Designing a minibinder against a ferrous iron transport protein A

The target is ferrous iron transport protein A from Thermoplasmata, and the sequence used may be one domain of it.

Target sequence: MENNIIPLAFMASGERGEIVGIRGGQRMAKRLYGMGLTPNSLVEVIVSNPAGPILINIRGSRVAIGRGMAMKILVRRL

Starting binder: SSDEEFVELFQMLVLGILASKKNPKNSKVYIVGFGDKNKKVNKFLKKLLKGLAKKSLEAAMDEAIKYLKKIGASKKAIKAAKKEKKEILKQ

In silico complex, binder last:
Amino acid sequence: MENNIIPLAFMASGERGEIVGIRGGQRMAKRLYGMGLTPNSLVEVIVSNPAGPILINIRGSRVAIGRGMAMKILVRRL
Amino acid sequence: SSDEEFVELFQMLVLGILASKKNPKNSKVYIVGFGDKNKKVNKFLKKLLKGLAKKSLEAAMDEAIKYLKKIGASKKAIKAAKKEKKEILKQ
């Protein structure tokens, strides 16, 4: 695994990355894809707190993501 | 625990409130991570943010806490959310 691919939960405020994939069931992936969290989409972390949810910008939308889900979203840091 | 999940929901609602107040024009905010409950939570968030221009930050957070009560959050979870609200308002 490349050193630049990490769970979204581990990204810091201000970091940018590209969605690599989403770990979990097909139902979860389908819902996230419908919100624009698709492979190769650019994501920017707006707010990341160590134990809290994460706010990202993706495709002009802001998405608040629970930490458990953010552990399942893999991102390649830019 | 369910208390931790409700407190996290409050934190996500607050992130939505803060993001929308910072960029009020046509800012879309969605919440992810609640499985089948996502639709109901996002319906509430959309309603909350639609009226946000006419609300103080404190009033918006109070509506979020009222929503937590409505969906069954324990007194312990509500107390934690109110404590966090107070800390946010001190900033």
């Amino acid at each position: 695994m490349e050193n630049n691919i990490i769970p979204l939960a581990f990204m810091a405020s201000g970091e940018r990355g590209e969605i690599v994939g989403i770990r979990g069931g097909q139902r979860m992936a389908k819902r996230l894809y419908g919100m624009g969290l698709t492979p190769n989409s650019l994501v920017e972390v707006i707010v990341s707190n160590p134990a809290g949810p994460i706010l990202i910008n993706i495709r002009g939308s802001r998405v608040a993501i629970g930490r458990g889900m953010a552990m399942k979203i893999l991102v390649r840091r830019l | 625990s369910s208390d931790e999940e409700f407190v996290e929901l409050f934190q996500m609602l607050v992130l939505g409130i803060l993001a929308s107040k910072k960029n009020p024009k046509n800012s879309k905010v969605y919440i992810v991570g609640f499985g089948d409950k996502n639709k109901k939570v996002n319906k509430f968030l959309k309603k909350l943010l639609k009226g946000l221009a006419k609300k103080s930050l404190e009033a918006a957070m109070d509506e979020a806490i009222k929503y937590l009560k409505k969906i069954g959050a324990s007194k312990k979870a509500i107390k934690a959310a109110k404590k966090e609200k107070k800390e946010i308002l001190k900033q």

The structures and binding outcomes described here are all computed estimates, and only experiments could confirm them.

1. In the Leu15Ala and Ala19Val variant, recognition of the target was predicted to be much poorer than in the starting design, which remained the current lead. Both residues lie on the binder's first helix. Leu15 had packed against the target's Val47 and Pro53, while Ala19 only grazed Leu55 and Arg62. The variant gave no complex reliable enough to read new contacts from. Trimming Leu15 probably removed nonpolar surface that this patch favors, but the two mutations came together and their effects can't be separated.

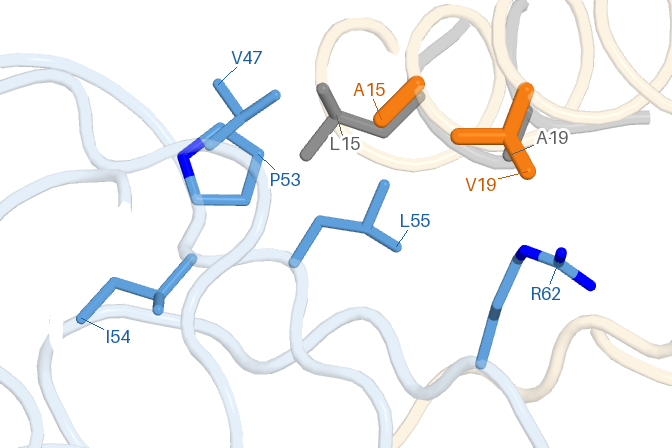
Leu15Ala and Ala19Val on the binder, with the old side chains in gray, the new ones in orange and the target's Val47, Pro53, Ile54, Leu55 and Arg62 in blue. Here and below, any dashes link polar atoms that lie close in one sampled model; a bond that most other predictions lack is treated as absent in the text.

2. With the binder given Asn23Glu, it was predicted to bind the target better, and the mutation was carried forward into the current lead. Residue 23 sits in the loop after the first helix, at the edge of the target's Arg62. Contact there was slight with Asn and still slight with Glu, so the modelled contacts alone don't account for the gain. A likely reason is charge: Glu is negative and Arg62 is positive, whereas Asn is neutral.

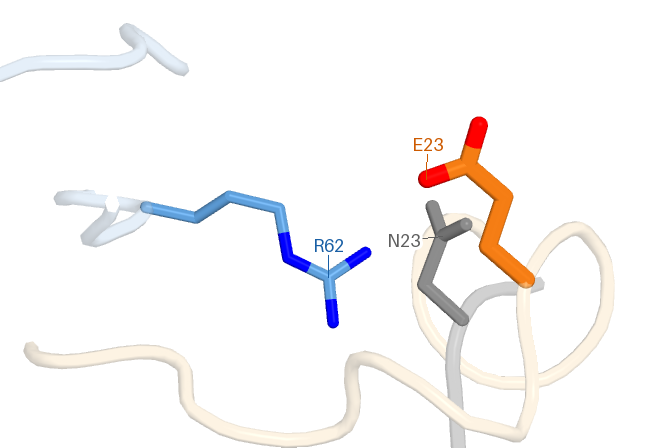
Asn23Glu on the binder, beside the target's Arg62.

3. With Ala19Met in place, the target was predicted to be engaged worse than by the current lead, which was kept. In the lead, Ala19 on the first helix packed on the target's Arg62 and hydrogen-bonded to it through its own backbone. Met19 reached more of the target, touching Ile46, Leu55 and Arg62, but that backbone bond was gone. Nearby, the binder's Met12 also lost its packing on the target's Ile65 and Gly66. The larger side chain may have gained its own contacts at its neighbors' expense.

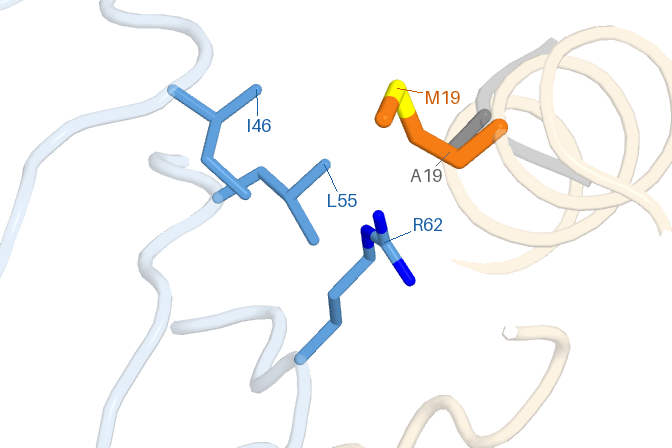
Ala19Met on the binder, with the target's Ile46, Leu55 and Arg62.

4. In the Val32Thr and Asp36Glu variant, recognition of the target was predicted to be poorer than in the current lead, which stayed unchanged. Val32, on the binder's first strand, had packed on the target's Leu32, Met35, Val63 and Ile65. Thr32 kept only Met35 and Ile65, along with the strand's backbone pairing to Ala64. Asp36, in the loop beyond, went from a light touch on Arg31 to no lasting contact as Glu. Thr is close to Val in size but more polar, which may suit this largely nonpolar surface less, though Asp36Glu could have contributed.

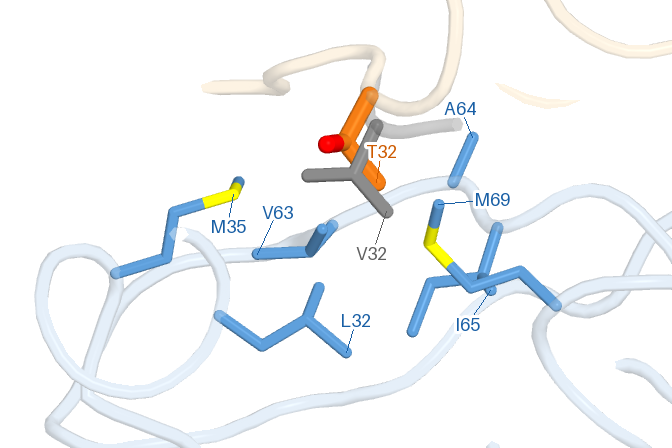
Val32Thr on the binder, with the target's Leu32, Met35, Val63, Ala64, Ile65 and Met69.

5. With the binder given Gln11Tyr and Val29Gln, it was predicted to bind the target much worse, and neither mutation was kept. Gln11, on the first helix, had packed on the target's Pro53. Val29, at the start of the first strand, had packed on Arg62. No trustworthy arrangement of the complex emerged for the variant, so the fate of those two contacts is unknown. Nothing here shows which substitution did the damage.

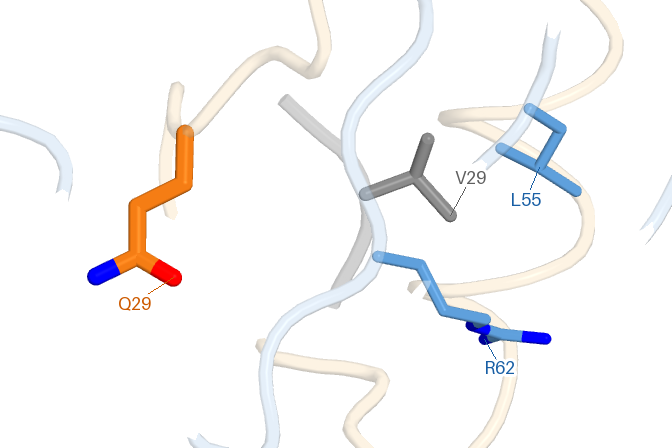
Val29Gln on the binder, with the variant laid onto the earlier design's pose, near the target's Leu55 and Arg62.

6. With Val32Ala and Gly35Gln in place, the target was predicted to be engaged better than by the current lead, and both mutations were carried forward alongside Glu23. Ala32 gave up the packing that Val32 had made on the target's Leu32, Val63 and Ile65, keeping only Met35. The strand's backbone, however, now paired with Gly66 as well as Ala64. In the following loop, Gly35 had brushed Arg31, and Gln35 made no steady contact. One possible reading is that a small nonpolar residue at 32 makes room for fuller backbone pairing, but the share owed to Gln35 is unknown.

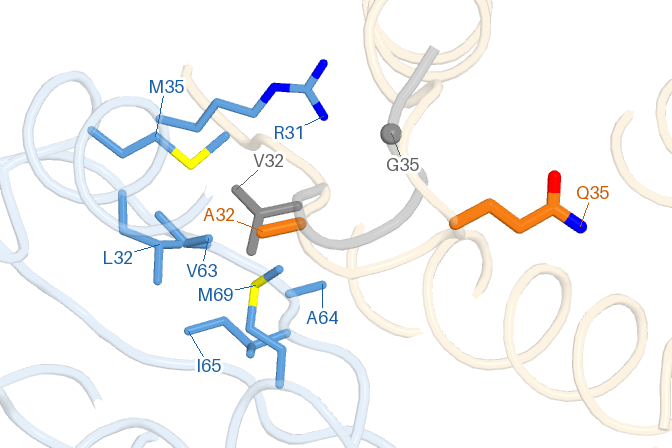
Val32Ala and Gly35Gln on the binder, with the target's Arg31, Leu32, Met35, Val63, Ala64, Ile65 and Met69.

7. In the Glu23Pro and Ala32Val variant, recognition of the target was predicted to be much poorer than in the current lead, so Glu23 and Ala32 were retained. By this stage Glu23 formed a salt bridge with the target's Arg62, and Pro23 merely skimmed that residue. Val32 regained packing on Leu32 and Val63, kept Met35, and preserved the backbone pairing with Ala64 and Gly66. Elsewhere, the binder's Ala19 gained contact with Leu55 and its Tyr30 with Val63. Since contacts were otherwise kept or added, the lost charge pairing is the likelier cause, but the variant doesn't isolate it.

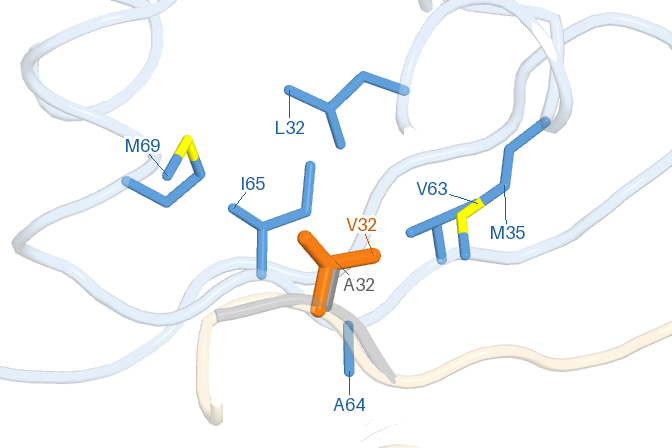
Ala32Val on the binder, with the target's Leu32, Met35, Val63, Ala64, Ile65 and Met69.

8. With the binder given Ile31Arg, it was predicted to bind the target much worse, and the current lead stood. Ile31 is in the first strand, between two residues that contact the target firmly, yet it made only fleeting contact itself, with Met35 and Ala64. The variant yielded no dependable complex. So large a drop isn't explained by such slight contacts. The position may need a nonpolar side chain, but whether for the interface or for the binder's own fold can't be told from this.

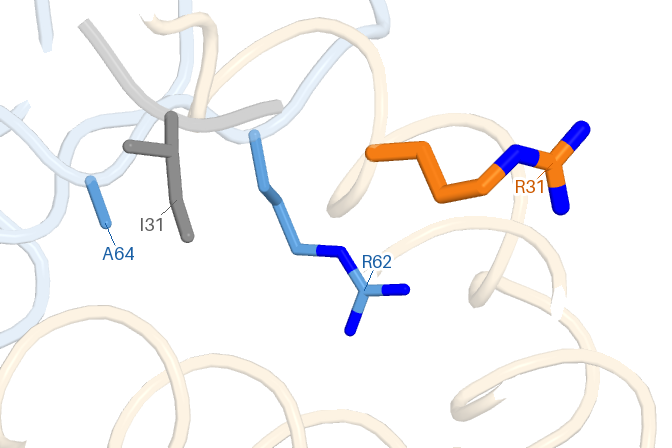
Ile31Arg on the binder, with the variant laid onto the earlier design's pose, near the target's Arg62 and Ala64.

9. With Gln11Lys in place, the target was predicted to be engaged worse than by the current lead, which was unaltered. Lys11 still packed on the target's Pro53, just as Gln11 had on the first helix. The modelled loss appeared further along that helix, where the binder's Ala19 no longer packed on Arg62 or hydrogen-bonded to it through its backbone. The contacts don't show why a change at 11 was felt at 19.

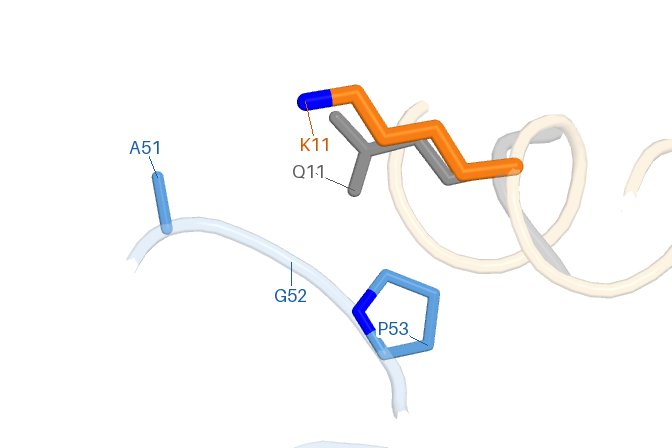
Gln11Lys on the binder, with the target's Ala51, Gly52 and Pro53.

10. In the Val29Glu variant, recognition of the target was predicted to be much poorer than in the current lead, so Val29 stayed. This residue opens the first strand and packs on the target's Arg62. A negative charge beside an arginine might have been expected to help, as it seemed to at position 23, but here no confident complex was found. Val29 is nonpolar, and a charged replacement probably doesn't fill the same role, whatever its attraction to Arg62.

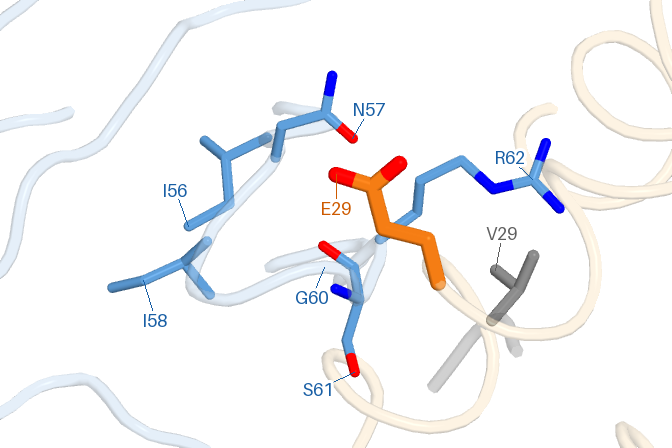
Val29Glu on the binder, with the variant laid onto the earlier design's pose, near the target's Ile56, Asn57, Ile58, Gly60, Ser61 and Arg62.

11. With the binder given Glu8Thr and Leu15Ala, it was predicted to bind the target much worse, and both original residues were kept. Glu8, near the start of the first helix, packed on the target's Pro53 and Gly66, and its side chain hydrogen-bonded to the backbone of Arg67. Leu15, two turns along, packed on Val47 and Pro53. The variant's binding mode couldn't be settled. Both replacements are smaller, so each may have cost contact, and the pair gives no way to divide the blame.

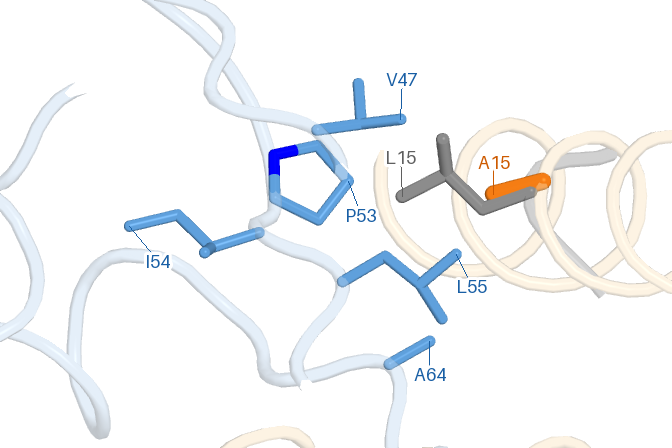
Leu15Ala on the binder, with the variant laid onto the earlier design's pose, near the target's Val47, Pro53, Ile54, Leu55 and Ala64.

12. With Val29Pro and Asp36Glu in place, the target was predicted to be engaged much worse than by the current lead, which carried on as before. Val29 had packed on the target's Arg62, and Asp36 had made only passing contact with Arg31. Again the prediction offered no reliable complex to compare. Proline is rigid and often fits poorly in a strand, which makes it the likelier source of trouble, though Asp36Glu was present too.

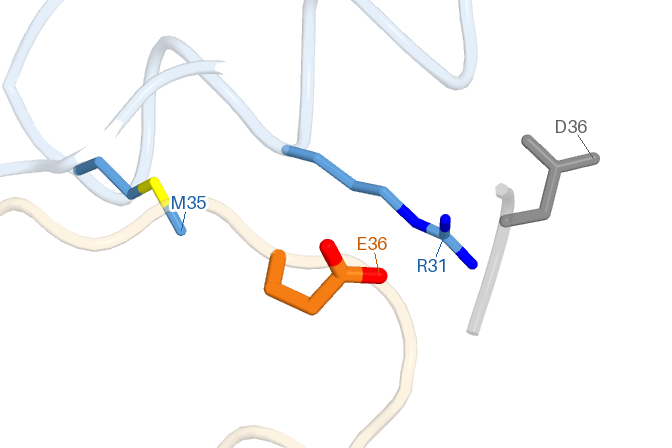
Asp36Glu on the binder, with the variant laid onto the earlier design's pose, near the target's Arg31 and Met35.

13. In the Leu15Ile variant, recognition of the target was predicted to be poorer than in the current lead, and Leu15 was retained. On the first helix, Leu15 packed on the target's Val47 and Pro53. Ile15 kept Pro53 but exchanged Val47 for Leu55, and the binder's Glu8 lost its packing on Pro53. Leu and Ile match in size and greasiness, so the difference probably lies in their shape.

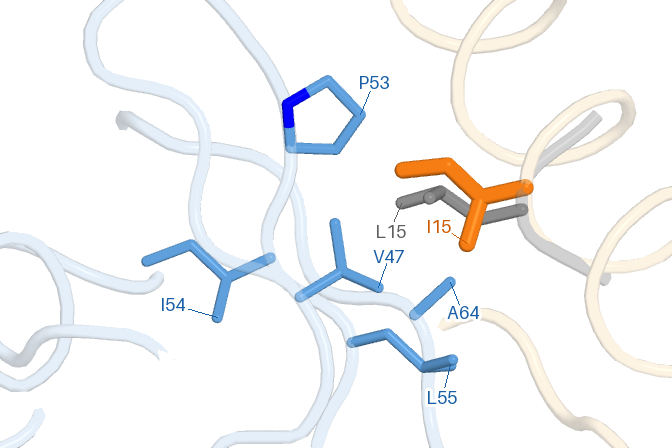
Leu15Ile on the binder, with the target's Val47, Pro53, Ile54, Leu55 and Ala64.

14. With the binder given Met12Phe and Leu15Lys, it was predicted to bind the target much worse, and neither mutation was adopted. The binder shifted on the target's surface. Phe12 packed on Val47, Pro53, Ile54 and Leu55, where Met12 had touched Pro53, Ala64, Ile65 and Gly66. Lys15 kept Val47 and hydrogen-bonded to Asn49, but lost Pro53. The binder's Leu9 gained Pro53, and its Ser20 and Ser27 gained hydrogen bonds to Arg62, while Glu8 lost every contact it had. A charged Lys probably sits poorly in Leu15's nonpolar surroundings, though Met12Phe may share the responsibility.

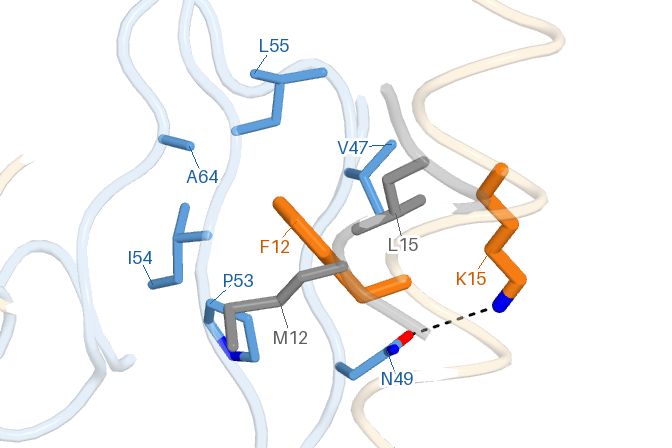
Met12Phe and Leu15Lys on the binder, with the old binder laid onto the new pose, near the target's Val47, Asn49, Pro53, Ile54, Leu55 and Ala64.

15. With Leu15Ile and Glu87Lys in place, the target was predicted to be engaged worse than by the current lead, which again held. Ile15 once more packed on the target's Pro53 and Leu55 instead of Val47 and Pro53. Residue 87, on the fourth helix, had no steady contact with the target as Glu or as Lys. The binder's Met12 lost its packing on Gly66, and its Ala19 lost its packing on Arg62. The result agrees with Leu15Ile alone, so the helix 1 change is the likelier cause.

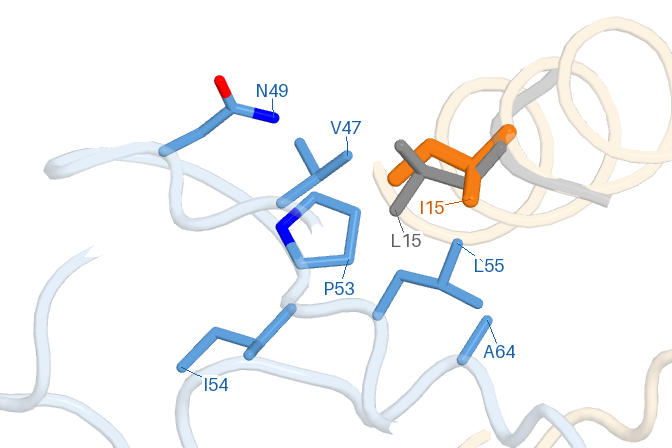
Leu15Ile on the binder, with the target's Val47, Asn49, Pro53, Ile54, Leu55 and Ala64.

16. In the Leu15Met and Ala19Ile variant, recognition of the target was predicted to be much poorer than in the current lead, and both mutations were dropped. Leu15 had packed on the target's Val47 and Pro53, and Ala19 on Arg62, with a hydrogen bond from its backbone to the same arginine. No new complex could be modelled with confidence. Ile19 is much bulkier than Ala and may crowd this spot, but Leu15Met could equally have played a part.

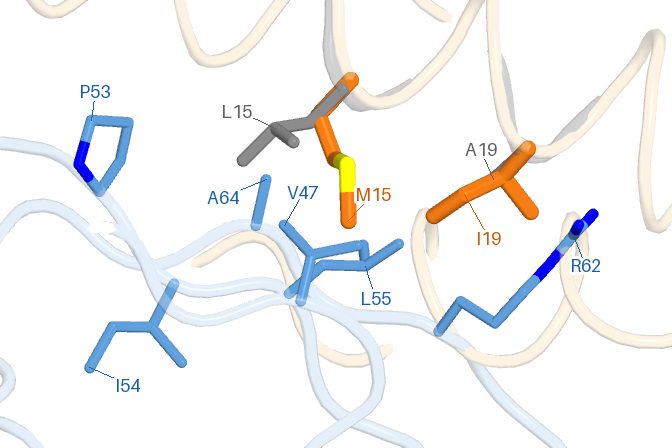
Leu15Met and Ala19Ile on the binder, with the variant laid onto the earlier design's pose, near the target's Val47, Pro53, Ile54, Leu55, Arg62 and Ala64.

17. With the binder given Glu8Asn, it was predicted to bind the target much worse, and Glu8 was kept. This was the only change, so the outcome belongs to position 8 alone. Glu8 packed on the target's Pro53 and Gly66, and its side chain hydrogen-bonded to Arg67's backbone. The model of the variant was too uncertain to show what replaced those contacts. Asn is shorter and uncharged, and probably can't do the same job.

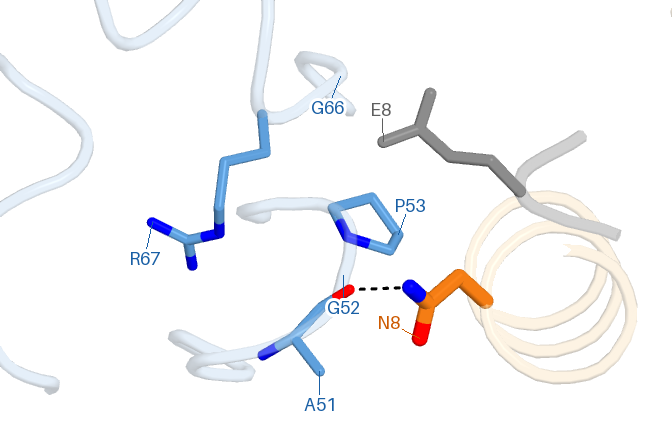
Glu8Asn on the binder, with the target's Ala51, Gly52, Pro53, Gly66 and Arg67.

18. With Ser20Trp and Ile31Gly in place, the target was predicted to be engaged much worse than by the current lead, and neither mutation was taken up. Ser20, late in the first helix, had only skirted the target's Arg62, and Ile31, in the first strand, had lightly touched Met35 and Ala64. The variant produced no reliable complex. Trp adds a great deal of bulk and Gly removes a whole nonpolar side chain, so either could be to blame.

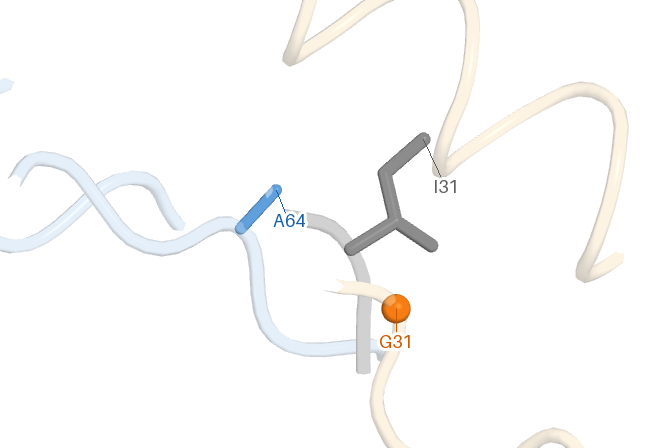
Ile31Gly on the binder, near the target's Ala64.

The best design overall was therefore the one carrying Asn23Glu, Val32Ala and Gly35Gln, which was predicted to bind better than the starting binder.

Final binder: SSDEEFVELFQMLVLGILASKKEPKNSKVYIAGFQDKNKKVNKFLKKLLKGLAKKSLEAAMDEAIKYLKKIGASKKAIKAAKKEKKEILKQ

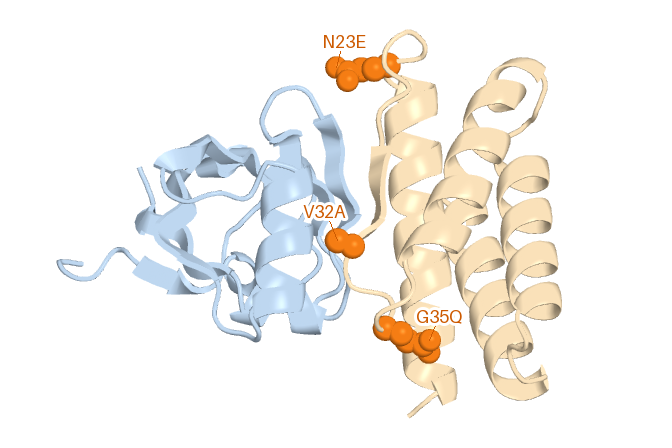
The whole final complex, with the target in pale blue, the binder in pale orange and the side chains that differ from the start shown as orange spheres.

The predictions favor a binder that meets this target with one face of its first helix and the edge of its first strand. On the helix, position 8 favors Glu, which packs on the target's Pro53 and Gly66 and bonds to Arg67's backbone; Asn alone was much worse. Position 11 favors a neutral Gln over Lys against Pro53. Position 15 favors Leu specifically, since Ile was worse even alone, and Ala, Met and Lys all appeared in much weaker variants, though always with a partner. Position 19 favors a small Ala beside Arg62: Met was worse alone, and Val and Ile fared badly in company. Met12 packs widely, but its own value was never isolated.

In the loop, an acidic residue at 23 suits the target's Arg62. That doesn't extend to position 29, where Glu was much worse than the nonpolar Val, and Gln and Pro also did badly in paired variants. Position 31 favors a nonpolar side chain such as Ile, despite its slight contact with the target. At 32, Ala beside Met35 looks best so far, with backbone pairing to Ala64 and Gly66, but every change there came with another mutation, so that preference is tentative. The same caution covers Gln35. Tyr30 pairs with the target's strand and packs on Met35 and Ser61, and it was never varied.

What the predictions advise against is bulk at 19, charge at 29 or 31, and any trimming or reshaping at 8 or 15. They also suggest that counting contacts is not enough, because Met19 touched more of the target and was still predicted to bind worse.